# Designing a nanobody against ribosomal protein uS8

This site on small ribosomal subunit protein uS8 poses a mixed chemical problem. Its loops expose backbone groups that need hydrogen-bond partners once water is displaced, close beside nonpolar side chains that a binder can bury.

Target sequence: MLNDPLADALSIIKNAEIRGIHKCIIRPSSKLIGGVLTLLKEKGYLGNFEFVEDGKAGIYQVELLGSINNCGVIKPRYPIKLKEMDKWEARYLPARDFGLLILTTTDGIIAHDEARKKGIGGKLLAYVY

Starting nanobody: EVQLVESGGGLVKPGGSLRLSCAASGFTVSSYMMAWFRQAPGKEREFVSKINRRGITKYADSVKGRFTISRDNAKNSLYLQMNSLRAEDTAVYYCARFGLSGLLDDIIWGQGTLVTVSS

Backbone model:
């Protein structure tokens, strides 16, 4: 069984959103997951979240807004160039300017619109809409 | 049977206003995330506005402050109030319901209503 904490985290969020739950717990915490949660909060998909010590890697307690219809990881983490961004947006998102492609880049974990503004590519990490 | 029927499109002068309606049947609008999209000739379909099950709204930057999404649970309808219309708002406007599966093919689209903003 492959262990993918980010995929698990996004699955927990998706299922909780479907059920209308207002708060969920993400275990374990990581720099990668924290970066994704920060981005989703900034983009209005999630409410506040906080790190809580659990004697291990810690957890996140995450406020849900009901604003996510679907989310998941993209495997493999395709390296993409700026000029390819429109193709990937159309493949994973239902329309232009709706939802996020999340990338890992030299500037950290950012959405595809910020990557366009910075003129950089990166590796595809996840989608949310 | 699930259906979305848009209405209220038409010809309007720049600076004018229109109110689009989306009558839903076969489901309750407040139980789903509902949205408006638009497609101008020669362009890809683009996001306009959405409202989630809790009533939280979001708008594309190009329409913020000019457009207002709302719903009327008694009439089972979704609305888009469009003020200060511009030529670049000319498009076919689509109502959409996002299914609970989250899959792209679980999105229900209306047939669209044409809005033309012209002198």
């Amino acid at each position: 069984m492959l262990n993918d904490p980010l995929a698990d985290a996004l699955s927990i969020i998706k299922n909780a959103e479907i059920r209308g739950i207002h708060k969920c717990i993400i275990r374990p915490s990581s720099k990668l997951i924290g970066g994704v949660l920060t981005l989703l909060k900034e983009k209005g998909y999630l409410g506040n979240f906080e790190f809580v010590e659990d004697g291990k890697a810690g957890i996140y307690q995450v406020e849900l807004l009901g604003s996510i219809n679907n989310c998941g990881v993209i495997k493999p983490r395709y390296p993409i160039k700026l000029k390819e961004m429109d193709k990937w947006e159309a493949r994973y998102l239902p329309a232009r300017d709706f939802g996020l492609l999340i990338l890992t880049t030299t500037d950290g974990i950012i959405a595809h619109d910020e990557a366009r503004k910075k003129g950089i590519g990166g590796k595809l990490l996840a989608y949310v809409y | 049977e699930v259906q979305l029927v848009e209405s209220g499109g038409g010809l309007v002068k720049p600076g004018g206003s229109l109110r689009l309606s989306c009558a839903a049947s076969g489901f309750t609008v407040s139980s789903y995330m509902m949205a408006w999209f638009r497609q101008a000739p020669g362009k890809e379909r683009e996001f306009v506005s959405k409202i989630n099950r809790r009533g939280i709204t979001k708008y594309a930057d190009s329409v913020k402050g000019r457009f207002t999404i709302s719903r009327d649970n008694a009439k089972n309808s979704l609305y888009l109030q469009m003020n200060s219309l511009r030529a670049e708002d000319t498009a076919v406007y689509y109502c959409a319901r996002f299914g609970l599966s989250g899959l792209l093919d679980d999105i229900i689209w209306g047939q669209g209503t044409l809005v033309t903003v012209s002198s």

All structures and binding outcomes here are computational estimates, and none has been measured. Numbering runs sequentially along each chain, without an antibody scheme.

In the starting model, the binder's CDR2 lies along target Leu64 to Ser67, CDR3 reaches target Asn69, Pro94 and Tyr129, and the framework meets target Ala95 to Phe98. Every mutation is in the binder and is compared with the best design so far.

## Step 1: L100Y

Leu100 in CDR3 only grazes target Ile18. L100Y is predicted to leave binding about as it is. Tyrosine rests against Ile18, but binder Gly102 loses its hydrogen bond to target Tyr129, so gains and losses may cancel. The starting design stays.

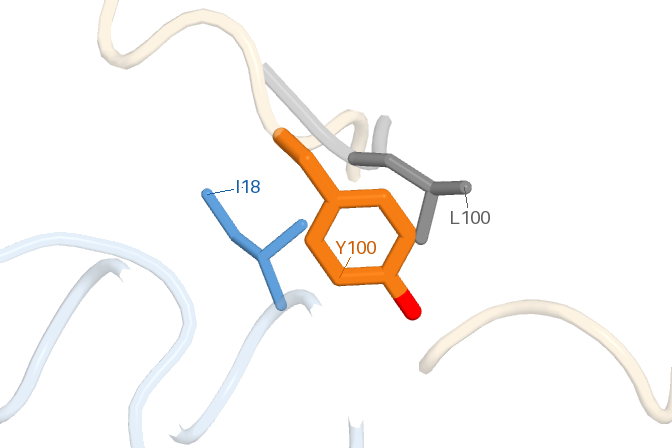
L100Y beside target Ile18, with the old side chain gray, the new one orange and the target blue. Dashes in these pictures mark polar contacts in a single prediction; the discussion ignores those that don't recur across predictions.

## Step 2: N52I+L104I

Asn52 in CDR2 hydrogen-bonds to target Ser67 and the backbone of Leu65 and Gly66, while Leu104 in CDR3 lies against target Pro94 and Tyr129. The variant is predicted to bind far less strongly and is dropped. Ile52 keeps contact but its side chain cannot hydrogen-bond, and Ile104 loses Pro94. Either loss could matter.

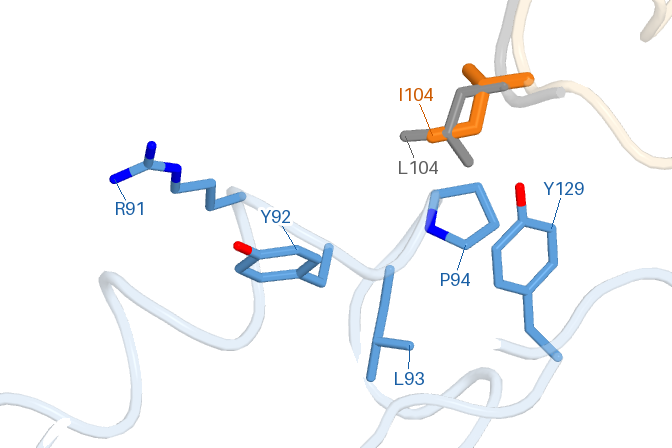
L104I near target Pro94 and Tyr129.

## Step 3: N52H+L104Q

Histidine replaces the hydrogen-bonding Asn52, and glutamine replaces Leu104 on target Pro94 and Tyr129. The pair makes predicted binding much worse and is not kept. No reliable pose emerges, so contacts cannot explain the result.

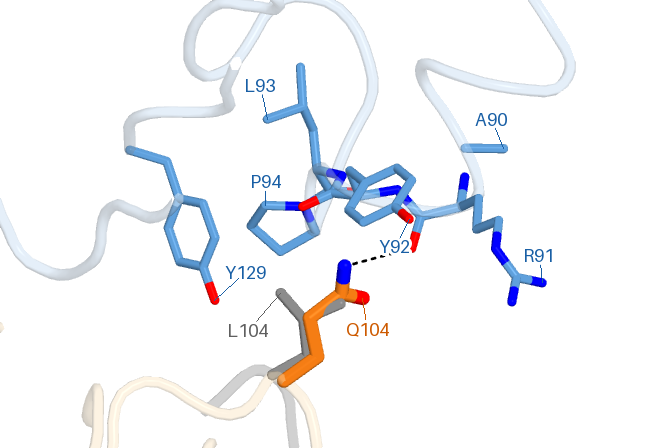
L104Q near target Tyr92, Pro94 and Tyr129.

## Step 4: K50A+K58R

In CDR2, Lys50 leans on target Phe98 and Lys58 hydrogen-bonds to the backbone of target Lys43. With both mutations, the modelled association is on par with the starting design, which stays. Ala50 makes no lasting contact, while Arg58 lies against target Tyr45 and hydrogen-bonds to it, possibly compensating.

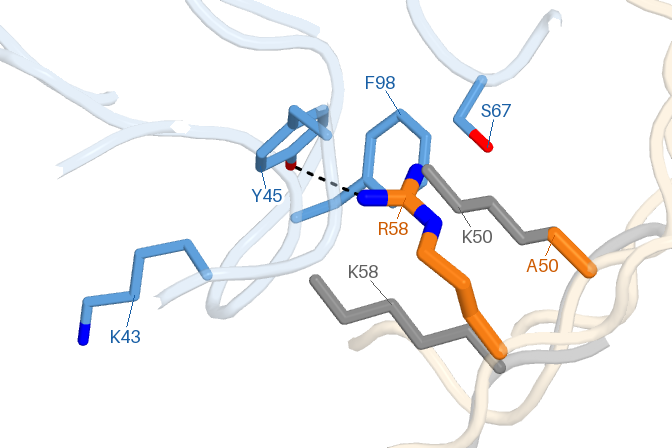
K50A+K58R with target Lys43, Tyr45 and Phe98.

## Step 5: R54L+L104M

Arg54 in CDR2 contacts target His22 and Leu65 and hydrogen-bonds to the Leu64 backbone. Binder Leu104 covers target Pro94 and Tyr129. The mutations greatly weaken predicted binding and are discarded. Met104 adds contact with target Tyr92 and Leu93, but Leu54 only brushes His22, and binder Phe47 and Asn52 lose hydrogen bonding. The contacts suggest trouble at position 54, though this pair cannot isolate it.

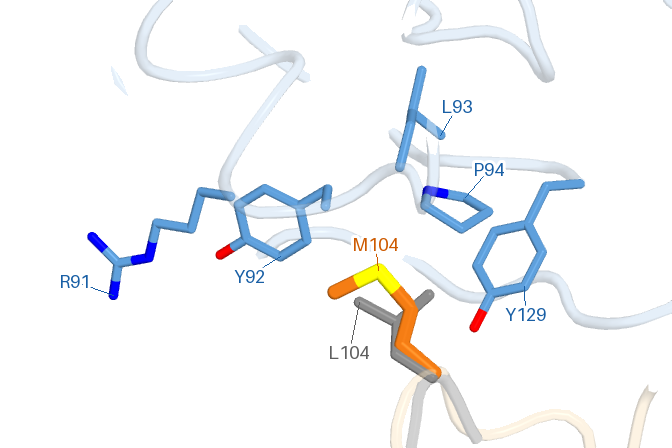
L104M with target Tyr92, Leu93, Pro94 and Tyr129.

## Step 6: R54L

Binder Arg54, which spans target His22, Leu64 and Leu65, now changes alone. The variant is expected to bind far less strongly and is dropped. It has no dependable pose, but R54L is evidently enough for a large loss, perhaps because leucine lacks arginine's reach and hydrogen-bond donors.

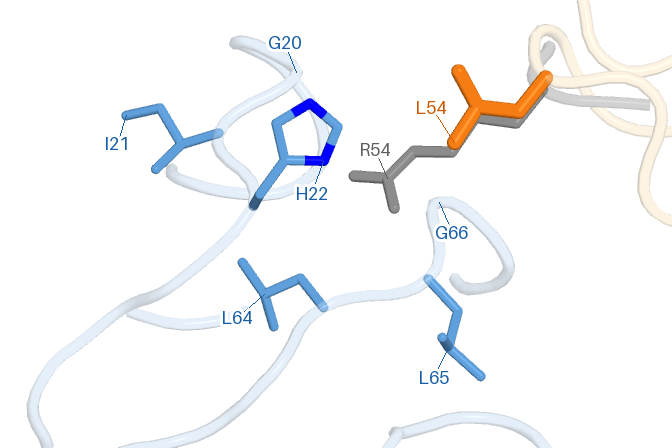
R54L near target His22, Leu64 and Leu65.

## Step 7: M33V+F98S

Met33 in CDR1 touches target Ser67 and Asn69. Phe98 in CDR3 sits against target Asn69, Pro94 and the target's own Phe98. The pair makes computed binding much worse and is rejected. Removing the ring plausibly leaves a cavity, but the pose is uncertain and neither mutation is isolated.

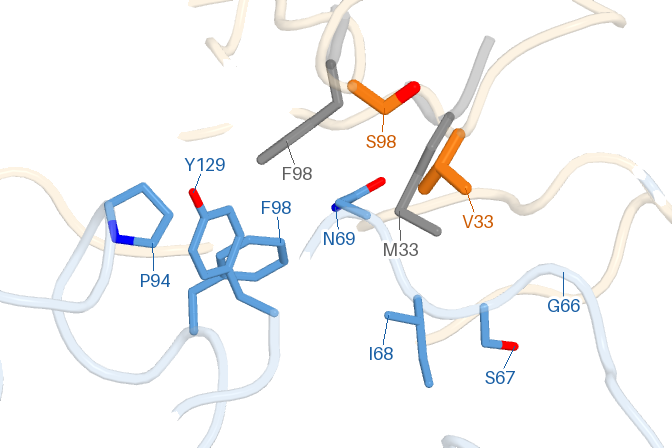
M33V+F98S near target Ser67, Asn69, Pro94 and Phe98.

## Step 8: M33L

Leucine replaces binder Met33 beside target Ser67 and Asn69. The modelled association is disfavored, so methionine stays. Leu33 scarcely reaches Asn69, and binder Ile107 loses target Pro94. A branched, nonpolar side chain may fit this polar spot poorly.

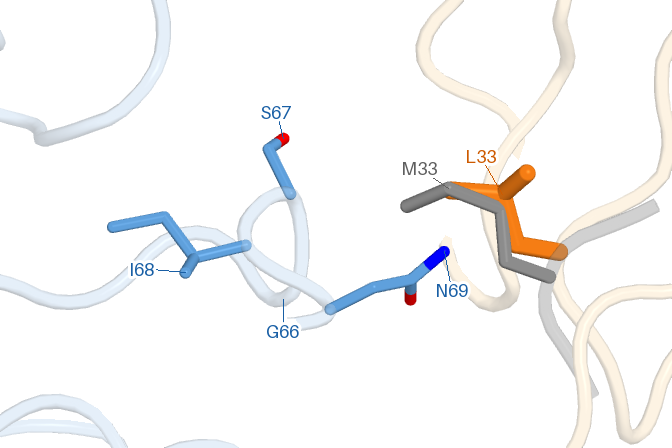
M33L beside target Ser67 and Asn69.

## Step 9: G102L+L104W

The backbone of binder Gly102 hydrogen-bonds to target Asn70 and Tyr129, next to where binder Leu104 covers target Pro94. The mutations weaken predicted binding and are not kept. Leu102 instead meets target Lys14, Asn15 and Ile18, and Trp104 finds no stable contact, suggesting that the added bulk displaces CDR3.

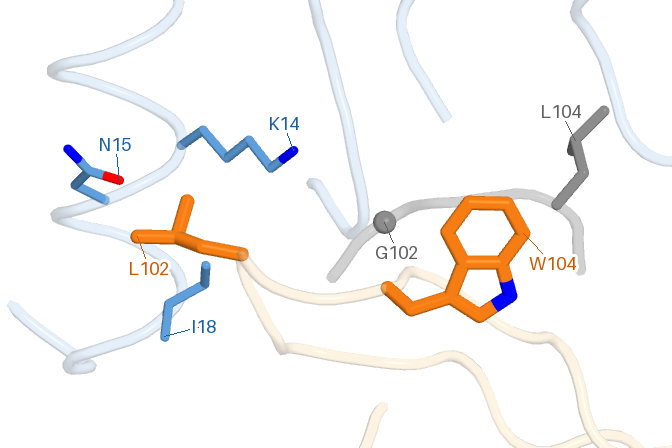
G102L+L104W with target Lys14, Asn15 and Ile18, the old binder overlaid on the new pose.

## Step 10: F98L

Binder Phe98 bridges target Asn69, Pro94 and Phe98. The leucine variant is predicted to bind about as strongly, and the starting design stays. Leu98 loses Pro94 but retains the other contacts, so an aromatic ring seems dispensable.

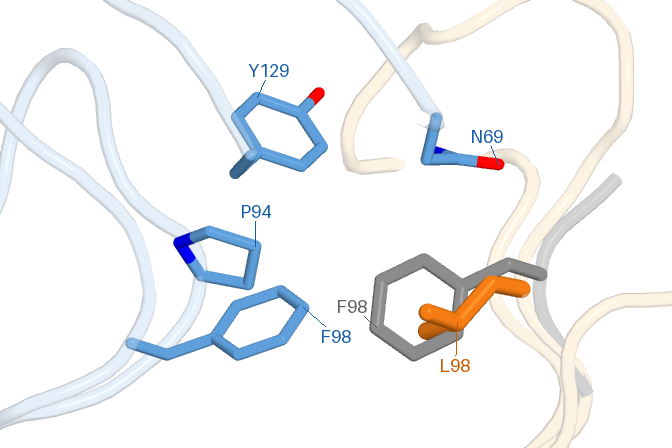
F98L among target Asn69, Pro94 and Phe98.

## Step 11: R53L+I56L

In CDR2, Arg53 hydrogen-bonds to the backbone of target Glu17, and Ile56 rests on target Leu65. The pair makes predicted binding far worse and is dropped. Leucine cannot supply arginine's hydrogen bond, but without a trustworthy pose the cause remains open.

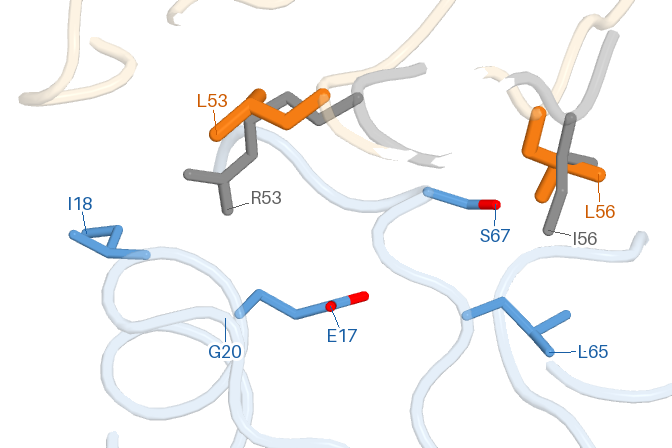
R53L+I56L near target Glu17 and Leu65.

## Step 12: F98P

Proline replaces the binder ring that contacts target Asn69, Pro94 and Phe98. The computed association is strongly disfavored, and phenylalanine stays. The model settles on no clear pose. Since leucine is tolerated, proline may fill too little space or distort the CDR3 backbone.

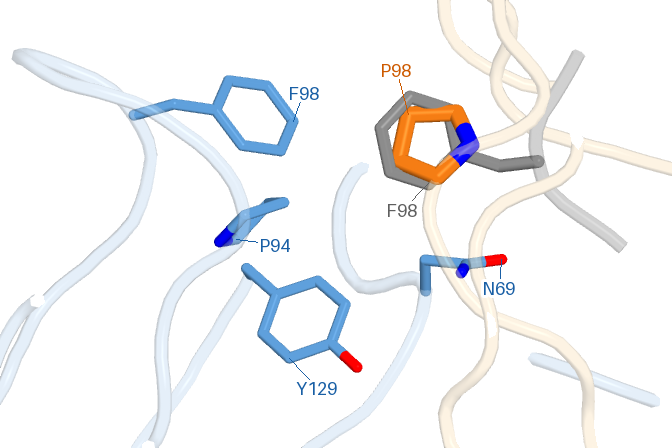
F98P near target Asn69, Pro94 and Phe98.

## Step 13: S101G

Ser101 in CDR3 makes only glancing contact with target Lys14. S101G strengthens predicted binding and gives the new best design so far. Gly101 forms a backbone-to-backbone hydrogen bond with target Asn69, while binder Phe98 gains target Tyr129 and binder Leu104 gains target Leu93. Glycine's conformational freedom probably lets the loop settle closer.

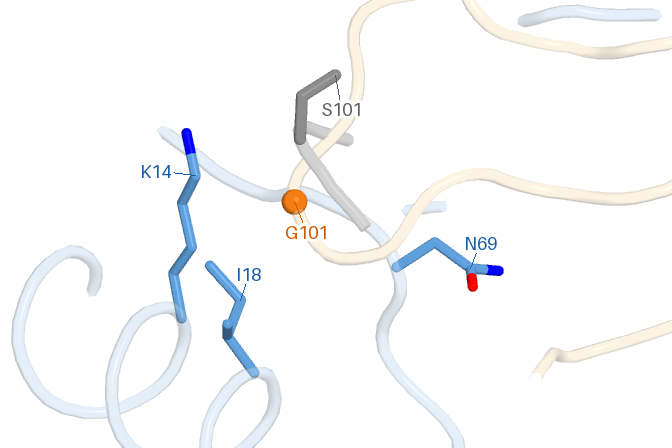
S101G with target Lys14, Ile18 and Asn69.

## Step 14: M33Q+L103G

Binder Met33 lies against target Ser67 and Asn69, while Leu103 in CDR3 skims target Asn70 and Tyr129. The variant is predicted to bind more strongly than the S101G design, and both mutations carry forward. Gln33 hydrogen-bonds to Asn69, binder Lys50 bonds to the Ser67 backbone, and Gly103 remains peripheral. A polar partner for Asn69 may help, as may a freer loop.

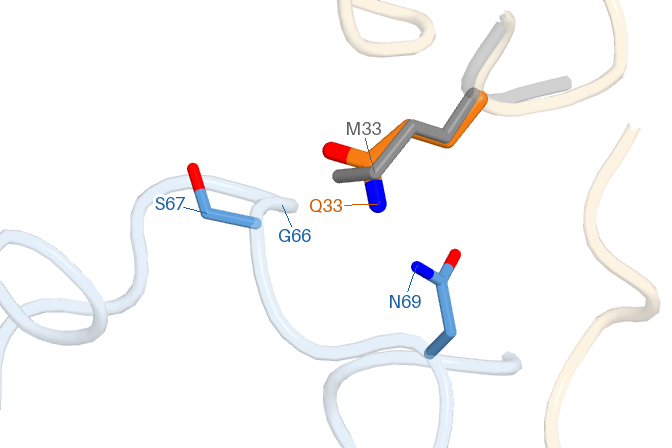
M33Q beside target Gly66, Ser67 and Asn69.

## Step 15: Q33S+L100Y

Binder Gln33 hydrogen-bonds to target Asn69, and binder Leu100 only brushes target Ile18 and Asn69. The pair makes predicted binding better and is kept. Ser33 preserves the hydrogen bond, while Tyr100 nestles against target Glu17, Ile18 and Gly66 and bonds to the Gly66 backbone. Since L100Y is neutral in step 1, any benefit from it probably depends on the smaller residue at 33 or the new glycines.

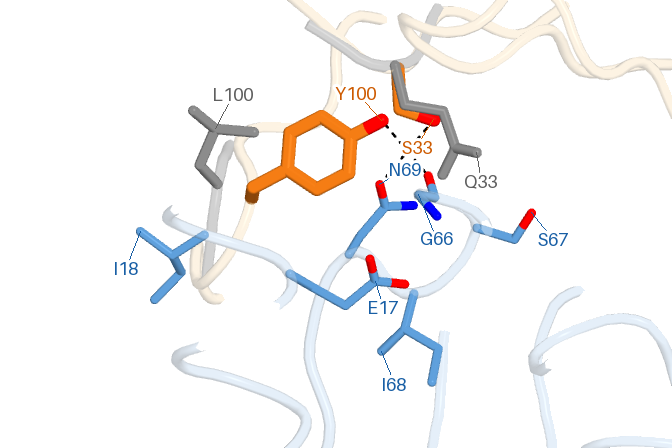
Q33S+L100Y with target Glu17, Ile18, Gly66 and Asn69.

## Step 16: N52D+G102R

Binder Asn52 hydrogen-bonds to target Leu65, Gly66 and Ser67, and binder Gly102 to target Asn70 and Tyr129. With these mutations the modelled association is strongly disfavored, so the step 15 design stays. Asp52 still touches Gly66, but all those hydrogen bonds vanish and Arg102 has no steady partner. Aspartate's lack of an amide donor and arginine's bulk could both contribute.

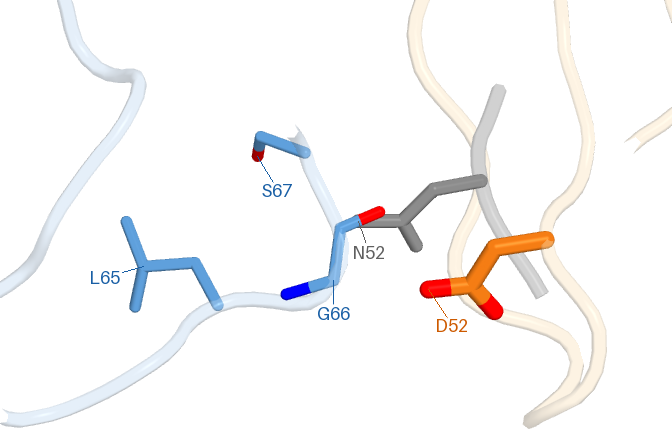
N52D beside target Leu65, Gly66 and Ser67.

## Step 17: F98Y+Y100T

Binder Phe98 contacts target Asn69, Pro94, Phe98 and Tyr129, while binder Tyr100 spans target Glu17, Ile18 and Gly66. The mutations greatly weaken predicted binding and are discarded. Tyr98 loses Pro94 and Tyr129, Thr100 hardly reaches Ile18, and binder Gly101 loses its bond to Asn69. Threonine may be too short, and the hydroxyl at 98 may disturb nonpolar packing.

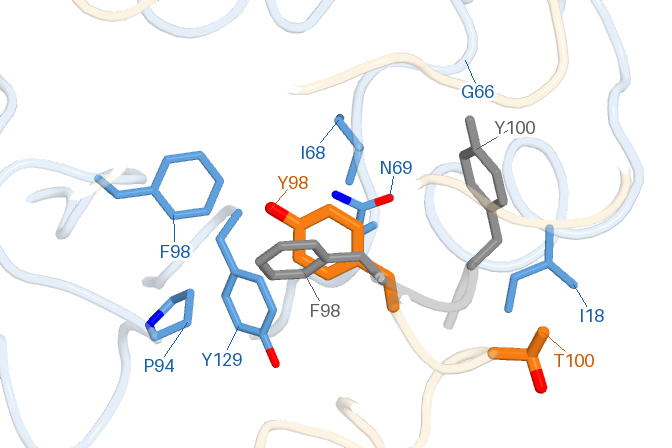
F98Y+Y100T with target Ile18, Gly66, Asn69, Pro94 and Tyr129.

## The resulting design: M33S+L100Y+S101G+L103G

The best design overall comes from step 15. It has a confidently modelled interface and is predicted to bind far better than the start.

Final sequence: EVQLVESGGGLVKPGGSLRLSCAASGFTVSSYSMAWFRQAPGKEREFVSKINRRGITKYADSVKGRFTISRDNAKNSLYLQMNSLRAEDTAVYYCARFGYGGGLDDIIWGQGTLVTVSS

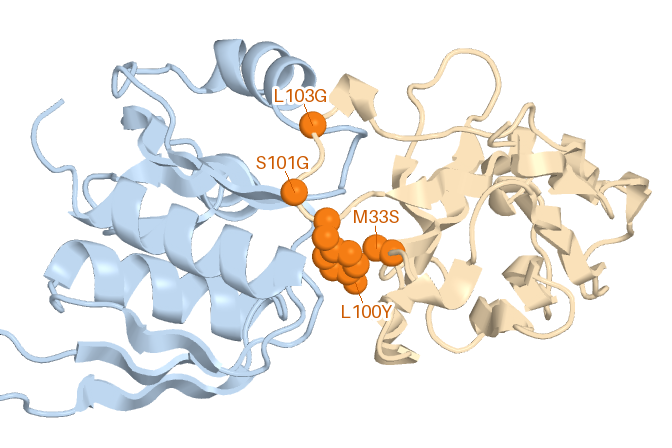
The final complex, with the target pale blue, the binder pale orange and side chains that differ from the start as orange spheres.

## What uS8 wants from a binder

The predictions favor CDR2 side chains that donate hydrogen bonds to the target backbone: Asn52, Arg53 and Arg54, although only Arg54 is tested alone. Around target Pro94 and Phe98 they favor nonpolar cover from binder Phe98 (leucine is tolerated) and Leu104. Binder Phe37, Phe47 and Ile107 also contact this patch but are never varied.

Near target Asn69, the favored binder combines Gly101, Gly102 and Gly103 with a small polar residue at 33 and a Tyr100 that reaches target Gly66. Among these, only Gly101 has an isolated benefit.

The predictions argue against leucine at binder positions 33 and 54 and proline at 98. On the weaker evidence of paired mutations, they also discourage replacing binder Asn52 or adding bulk at 102 and 104.